The target was bacterial cyclic pyranopterin monophosphate synthase.

Target sequence: MQTQMIDVGAKETTRREATASGAIRMKPETAQMTQSATLPKGNALETARVAAILAAKNTPQIIPLCHPLLLSGVDCDFEIDLENGVITATASVRCSGQTGVEMEALTAVSAALLTIYDMTKGVDETLEIENIVLRKKTGGKSGDFVRV

Starting nanobody, numbered sequentially: EVQLVESGGGLVQPGGSLRLSCAASGFTFSLYSMYWVRQAPGKGLEWVATILAGNGPTYYVDSVKGRFTISRDNAKKSLYLQMNSLRAEDTAVYYCARGNLIVRSSGSLTFRSDYRGQGTLVTVSS

Predicted complex (target, then binder):
């Protein structure tokens, strides 16, 4: 069996966007500390946002068969559910290119959640990263994808 | 079951004051950011004010800053909106809502509502 990178040289350059999400489950108290930026290591959400941006830009270094892309935008938002102790990261990535940016969005979310994990592990032994999924993808010739 | 019940609306003259209350039940009130939205006759919903979970900071739409004050009493599971210097443009049905904080990439804060009360009517008229 042979691993190979897909040739995209004949594909049309279009405006492409992808959105991914994932969650980290924690104790409600840990989520409160994260929201108020009172963790020992500092502001986890700000740090995680930066990590998401860097990871999106470095995706070919992590995911071996991804093409290098010039990204035109990366956003990462966090929703904090204090009662259930869940923080949801949602990343959107945009480019003009010949292939989609879904791996960039997934990698961004993954890095954001790992960063939150690292910054909360000193006060919480129950952490779980879960439900990292592609939510939406647009601009490809095969049509749009929207997860329900 | 989650319930949010607004009260305190009524008819008031321009320049007057009203205090709206929202009684919450069925959830851990102190863990939710709370907010007021309003709907003027024939218009869409407009966000008015937010108070973050716990005893957190408050935020207001520009048109009510300096006139309205949002507050909460976590022990009584109650949310309040003190409305001073009322104007005809404040006429609306006011809804109490709860939600989760969303921290945006821009650095701004937004909120996702999952429950909203039945509303209380405020009419500002001579």
């Amino acid at each position: 069996m042979q691993t190979q990178m897909i040739d995209v040289g004949a594909k049309e350059t279009t405006r492409r966007e992808a959105t991914a999400s994932g969650a980290i489950r924690m104790k409600p108290e840990t989520a409160q500390m994260t929201q108020s930026a009172t963790l020992p290591k500092g502001n986890a959400l700000e740090t995680a946002r930066v990590a998401a941006i860097l990871a999106a830009k470095n995706t070919p270094q992590i995911i071996p068969l991804c093409h290098p892309l010039l990204l035109s935008g990366v956003d990462c938002d966090f929703e904090i559910d204090l009662e259930n102790g869940v923080i949801t990261a949602t990343a959107s990535v945009r480019c003009s290119g010949q292939t989609g940016v879904e791996m960039e969005a997934l990698t961004a979310v993954s890095a954001a959640l790992l960063t939150i994990y690292d910054m909360t592990k000193g006060v919480d032994e129950t952490l779980e990263i879960e439900n990292i999924v592609l939510r939406k993808k647009t601009g490809g010739k095969s049509g749009d994808f929207v997860r329900v | 079951e989650v319930q949010l019940v607004e009260s305190g609306g009524g008819l008031v003259q321009p320049g007057g004051s009203l205090r709206l209350s929202c009684a919450a039940s069925g959830f851990t009130f102190s863990l939710y950011s709370m907010y007021w939205v309003r709907q003027a006759p024939g218009k869409g919903l407009e966000w008015v004010a937010t108070i973050l979970a716990g005893n957190g900071p408050t935020y207001y739409v520009d048109s009510v800053k300096g006139r309205f004050t949002i507050s909460r009493d976590n022990a009584k599971k109650s949310l309040y909106l003190q409305m001073n210097s009322l104007r005809a443009e404040d006429t609306a049905v006011y809804y109490c809502a709860r939600g989760n904080l969303i921290v945006r990439s821009s650095g701004s804060l937004t909120f996702r509502s999952d429950y909203r009360g039945q509303g209380t009517l405020v009419t500002v008229s001579s």

The structures and binding outcomes here all came from computation, and none from experiment.

## Variant 1

Let's begin with four changes to the nanobody: p.Leu31Gly, p.Tyr32Arg, p.Leu52Gly and p.Asn100Arg. In CDR1, Leu31 lay against the target's Leu82 and Glu83, and Tyr32 hydrogen-bonded to that glutamate. Leu52 in CDR2 had no lasting contact. Asn100 in CDR3 rested along target Glu79, Ile80 and Asp81, hydrogen-bonding to Glu79.

The variant ranked far worse than the parent sequence, meaning the best design so far, here the starting one. It could not be placed reliably on the target, so no single change could be blamed.

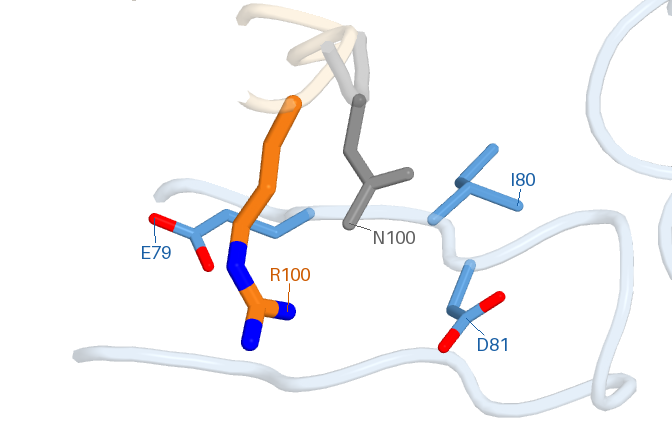
Here is p.Asn100Arg near target Glu79, Ile80 and Asp81, with the old side chain gray, the new one orange and target residues blue. Only one of the repeated predictions is pictured each time, with dashes for its possible hydrogen bonds; the discussion ignores those that don't recur across predictions.

## Variant 2

Next came p.Leu101Thr and p.Ser105Tyr, both in CDR3. Leu101 touched target Gln35 and Ile80, pairing backbones with the latter. Ser105 sat against target Asp75 and formed hydrogen bonds with Cys76 and Asp77.

This pair was predicted to diminish binding sharply. No trustworthy complex emerged, though a branched threonine or a bulky tyrosine may have disturbed the loop's fit along the target strand.

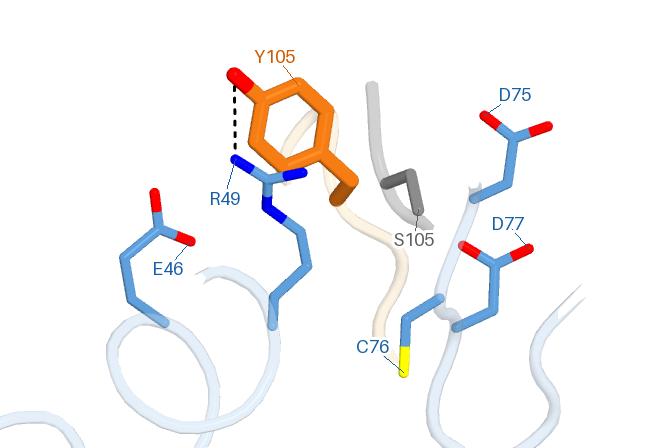
The change p.Ser105Tyr appears among target Arg49, Asp75, Cys76 and Asp77.

## Variant 3

Staying in CDR3, take p.Asn100Phe with p.Ile102Thr. Both original residues leaned on target Glu79, with the asparagine also supplying a hydrogen bond.

The result ranked far worse, and its position on the target was uncertain. Phenylalanine could not have supplied that hydrogen bond, a plausible cost, but the threonine may have mattered too.

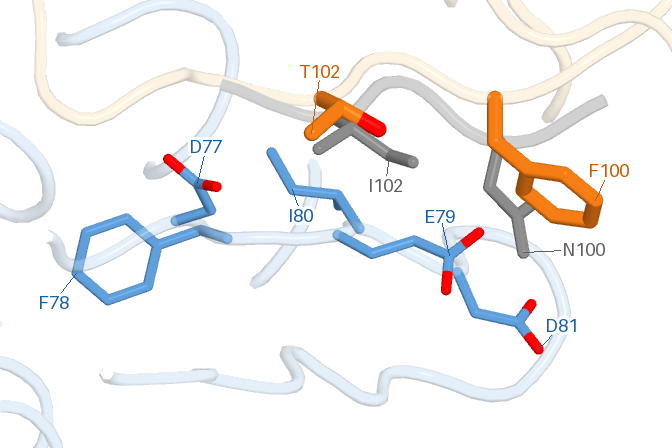
Target residues Asp77 through Asp81 are drawn beside p.Asn100Phe and p.Ile102Thr.

## Variant 4

Now consider p.Asn100Tyr and p.Ser105Arg. These replaced small polar side chains that hydrogen-bonded to target Glu79 and the backbone of target Cys76, respectively.

This nanobody was predicted to bind much more weakly, with no dependable binding geometry. Arginine might have seemed suited to the target's nearby aspartates, but either larger residue could have disrupted the close hydrogen bonding.

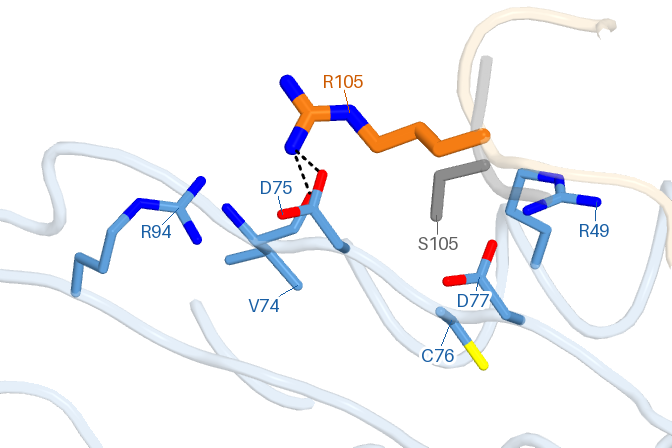
This view shows p.Ser105Arg with target Arg49, Asp75, Asp77 and Arg94.

## Variant 5

Here p.Phe27Arg in CDR1 accompanied p.Leu101Trp. Phe27 only grazed target Glu83, whereas Leu101 nestled against target Gln35 and Ile80.

Against the parent sequence, the variant ranked far worse. There was no credible bound model to inspect. Tryptophan may have been too large for the leucine's space, or losing phenylalanine may have unsettled CDR1.

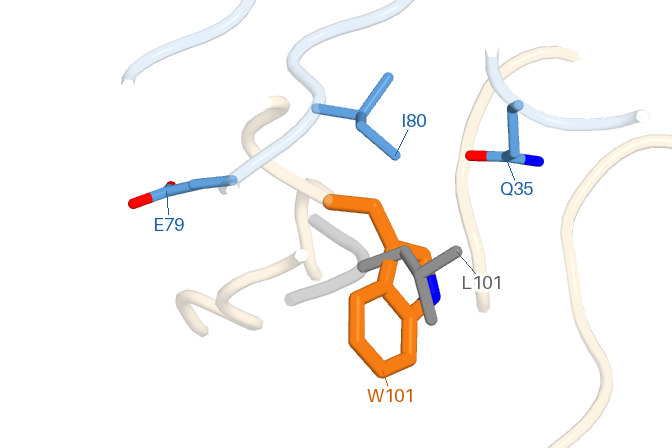
With the variant laid onto the parent's pose, p.Leu101Trp appears by target Gln35, Glu79 and Ile80.

## Variant 6

This variant combined p.Phe27His, p.Leu31Phe, p.Val103Gln and p.Ser105Tyr. Phe27 brushed target Glu83, and Leu31 met target Leu82 and Glu83. In CDR3, Val103 paired backbones with target Phe78, while Ser105 engaged target Asp75 through Asp77.

Together they were predicted to diminish binding greatly, and the placement was again unreliable. Tyrosine at binder position 105 had now featured in two poor variants, though never alone.

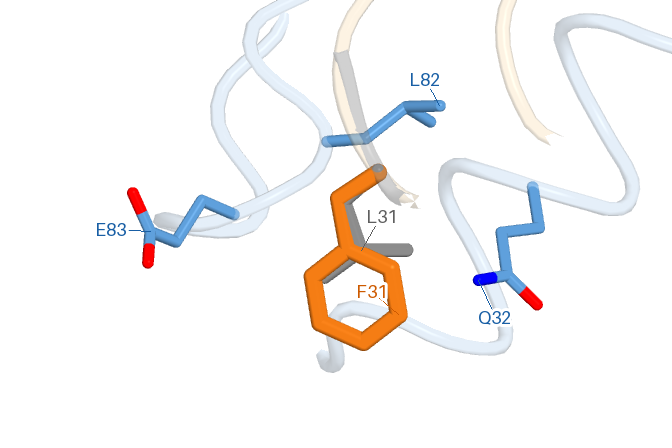
An overlay on the parent's pose shows p.Leu31Phe near target Gln32, Leu82 and Glu83.

## Variant 7

What about p.Ser33Asn in CDR1, p.Gly56Asn in CDR2, and p.Ser108Ala and p.Phe111Met in CDR3? None of the original residues touched the target consistently.

This variant ranked far better and became the parent sequence, carrying all four changes forward. The new Asn33 hydrogen-bonded to Gln35 on a target helix, while the other three still lacked stable contacts. Meanwhile, binder Thr28 lost a hydrogen bond to target Glu83, and binder Leu31 came off target Leu82. Asparagine probably reached a partner that serine was too short for, although its contribution was not isolated.

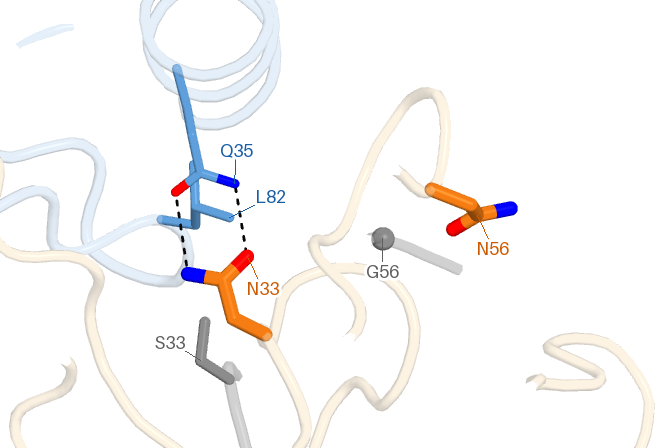
The changes p.Ser33Asn and p.Gly56Asn are shown with target Gln35 and Leu82.

## Variant 8

Onto that parent sequence came p.Thr28Tyr in CDR1 and p.Ala53His in CDR2. Thr28 now just skimmed target Glu83, and Ala53 lightly touched target Gln32, Gln35, Ser36 and Leu82.

The variant was predicted to bind far more weakly. His53 pressed against target Gln32 and Leu82, but Tyr28 found no regular partner, and binder Leu31 lost its contact with target Glu83. The added bulk may have nudged CDR1 away.

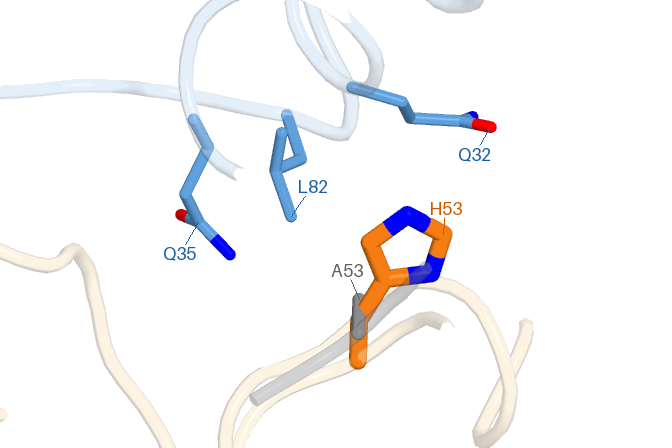
Target Gln32, Gln35 and Leu82 are drawn around p.Ala53His.

## Variant 9

Now take p.Tyr32Lys and p.Ile102His. Tyr32 lay against target Glu83 and hydrogen-bonded to it, and Ile102 rested on target Glu79.

This combination ranked worse. Both replacements kept their neighbors, but Lys32 lacked the hydrogen bond. Binder Arg98 gained a salt bridge to target Glu83, while binder Arg112 stopped packing against target Glu79. Perhaps histidine disturbed the arrangement around Glu79 by more than the new contacts could repay.

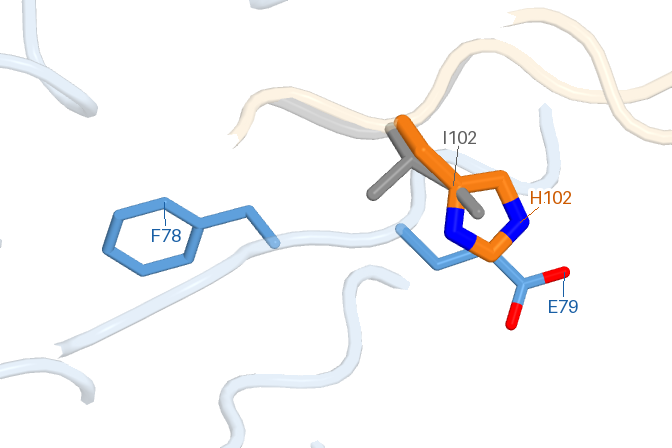
Here p.Ile102His appears beside target Phe78 and Glu79.

## Variant 10

The changes here were p.Phe27Gly and p.Ser105Met. Phe27 had only glancing contact with target Glu83, while Ser105's hydroxyl bonded to the backbone of target Cys76.

They were predicted to diminish binding. Met105 spread across target Arg49, Val74 and Asp75 and kept the backbone bond to Asp77, but lost the one to Cys76. Target Glu83 exchanged binder Leu31 and Tyr32 for Thr28 and Arg98. Either the missing hydroxyl or a looser CDR1 could have been responsible.

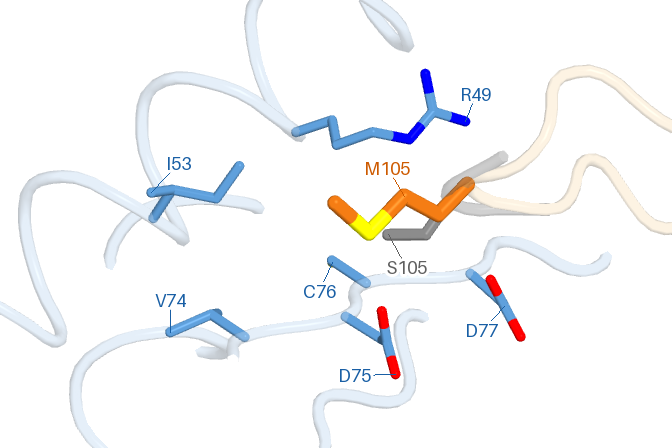
The change p.Ser105Met is shown with target Arg49 and Val74 through Asp77.

## Variant 11

Consider p.Tyr32Ser together with p.Ser113Ile. Tyr32 held target Glu83 through packing and a hydrogen bond, and Ser113 in CDR3 had no persistent target contact.

The variant was predicted to bind more tightly, so both changes joined the parent sequence. Neither new residue engaged the target steadily, and binder Leu31 and Leu101 lost packing with target Glu83 and Ile80, respectively. Binder Arg98, however, formed a salt bridge with Glu83. That may have helped, but the same bridge had appeared in the previous two variants, so the contacts did not fully explain the gain.

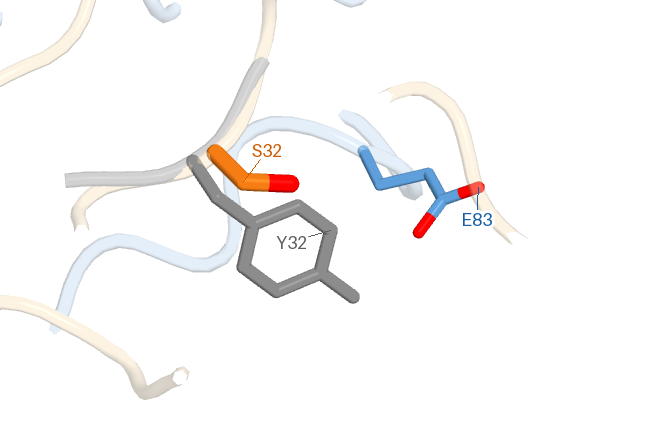
This close-up shows p.Tyr32Ser and target Glu83.

## Variant 12

Then came p.Asn55Phe and p.Asn100Arg. Asn55 in CDR2 brushed target Gln32 and Ser36, and Asn100 still hydrogen-bonded to target Glu79.

The pair ranked worse than the updated parent sequence. Yet look at the contacts: Phe55 lay against target Ser36 and Thr38, and Arg100 made salt bridges with target Glu79 and Asp81. Complementary charge was not enough in this pairing, possibly because a long, flexible arginine cost more to order and strip of water than a compact amide.

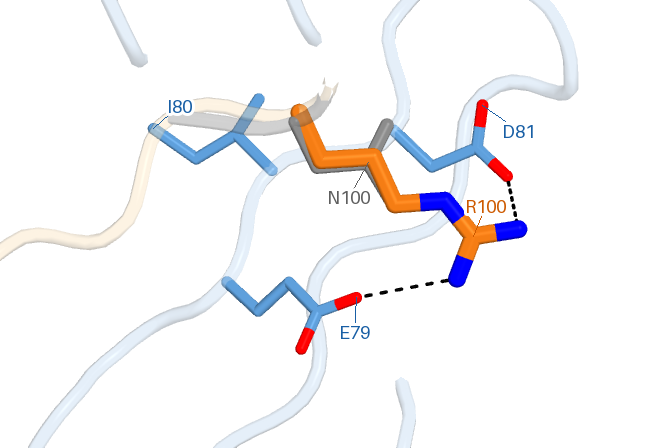
Target Glu79, Ile80 and Asp81 are drawn next to p.Asn100Arg.

## Variant 13

All three loops changed with p.Ser30Gly, p.Asn33Ser, p.Gly54Asp and p.Arg104Val. Ser30 had no stable partner, Asn33 hydrogen-bonded to target Gln35, Gly54 grazed target Gln32, and Arg104 formed a salt bridge with target Asp77.

This set was predicted to diminish binding substantially. Asp54 hydrogen-bonded to target Ser36, and Val104 touched Asp77 while its backbone bonded to target Arg49. But the Gln35 bond and the salt bridge were gone, and those losses likely outweighed the gains.

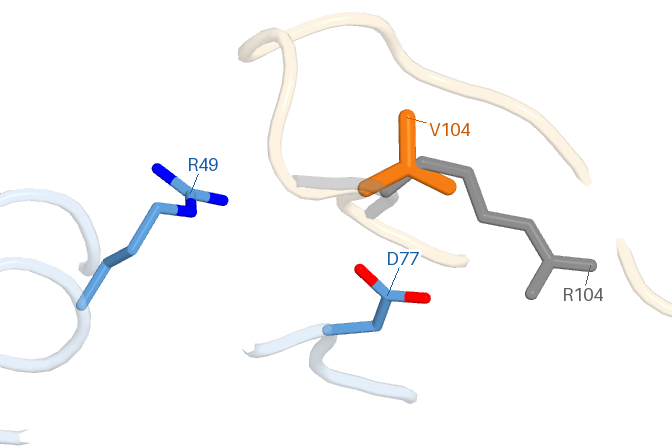
Here p.Arg104Val is seen with target Arg49 and Asp77.

## Variant 14

Aliphatic side chains arrived with p.Phe27Ile, p.Thr28Ile, p.Asn100Ile and p.Ile102Leu. Phe27 skimmed target Glu83, to which Thr28's backbone was bonded. Asn100 and Ile102 both met target Glu79.

The variant ranked worse. Ile27 and Leu102 behaved much like their predecessors, and Ile28 added packing against Glu83. Ile100, though, lost the hydrogen bond to Glu79 and the contact with target Ile80, making it the likeliest cause.

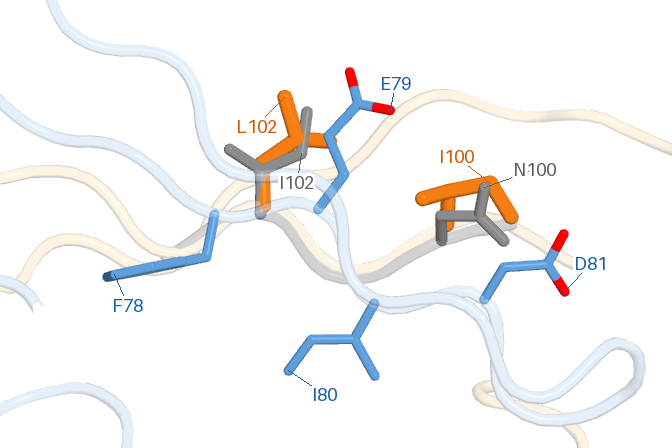
The changes p.Asn100Ile and p.Ile102Leu appear along target Phe78 through Asp81.

## Variant 15

Now take two alanines, p.Asn33Ala and p.Gly54Ala. Asn33 had its hydrogen bond to target Gln35, and Gly54 scarcely reached target Gln32.

This nanobody was predicted to bind much more weakly. Ala33 lost hold of Gln35, while Ala54 only brushed target Gln32 and Ser36. Extra packing of binder Thr28 and Leu31 against target Glu83 did not compensate. That pointed to Asn33 again, although both variants that removed it also replaced Gly54, whose flexibility may have mattered.

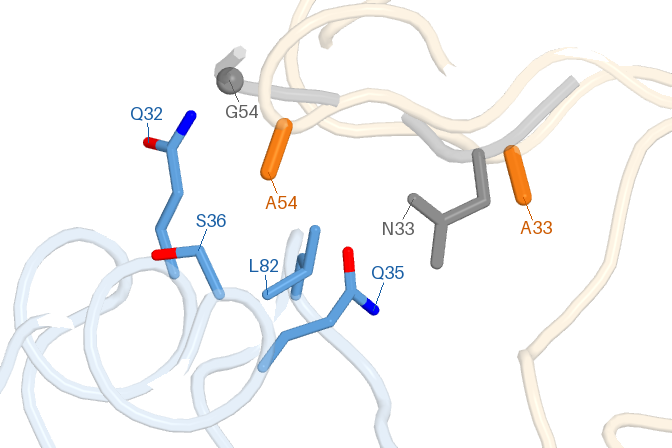
Target Gln32, Gln35, Ser36 and Leu82 accompany p.Gly54Ala and p.Asn33Ala.

## What the predictions favored

The best design was variant 11, which ranked far better than the start and had a confidently modelled interface. It carried p.Tyr32Ser, p.Ser33Asn, p.Gly56Asn, p.Ser108Ala, p.Phe111Met and p.Ser113Ile.

Final sequence: EVQLVESGGGLVQPGGSLRLSCAASGFTFSLSNMYWVRQAPGKGLEWVATILAGNNPTYYVDSVKGRFTISRDNAKKSLYLQMNSLRAEDTAVYYCARGNLIVRSSGALTMRIDYRGQGTLVTVSS

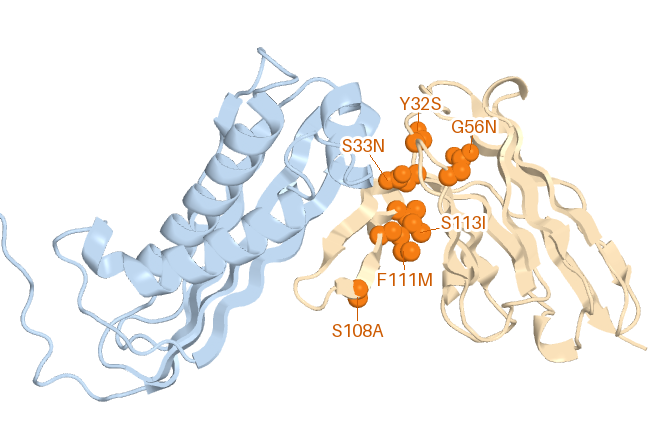
The whole final complex has the target in pale blue and the binder in pale orange, with side chains that differ from the start as orange spheres.

So what did this target want? The predictions favored a CDR3 running along its acidic strand, with binder Leu101 and Val103 pairing backbones with target Ile80 and Phe78. They favored small hydrogen-bonding side chains at binder Asn100 and Ser105, and moderate aliphatic ones from Leu101 through Val103. Binder Arg98, Arg104 and Arg112 supplied positive charge opposite target Glu83, Asp77 and Glu79, respectively. In CDR1, the preferred design had Asn33's amide bonded to target Gln35 and Thr28's backbone bonded to target Glu83.

Because changes always came in groups, the warnings remained inferences. Still, the predictions favored avoiding bulky or hydrophobic replacements at binder positions 100 and 105, keeping positions 53 and 54 small, and preserving the polar contacts of Asn33 and Arg104 even when a variant offered more packing elsewhere.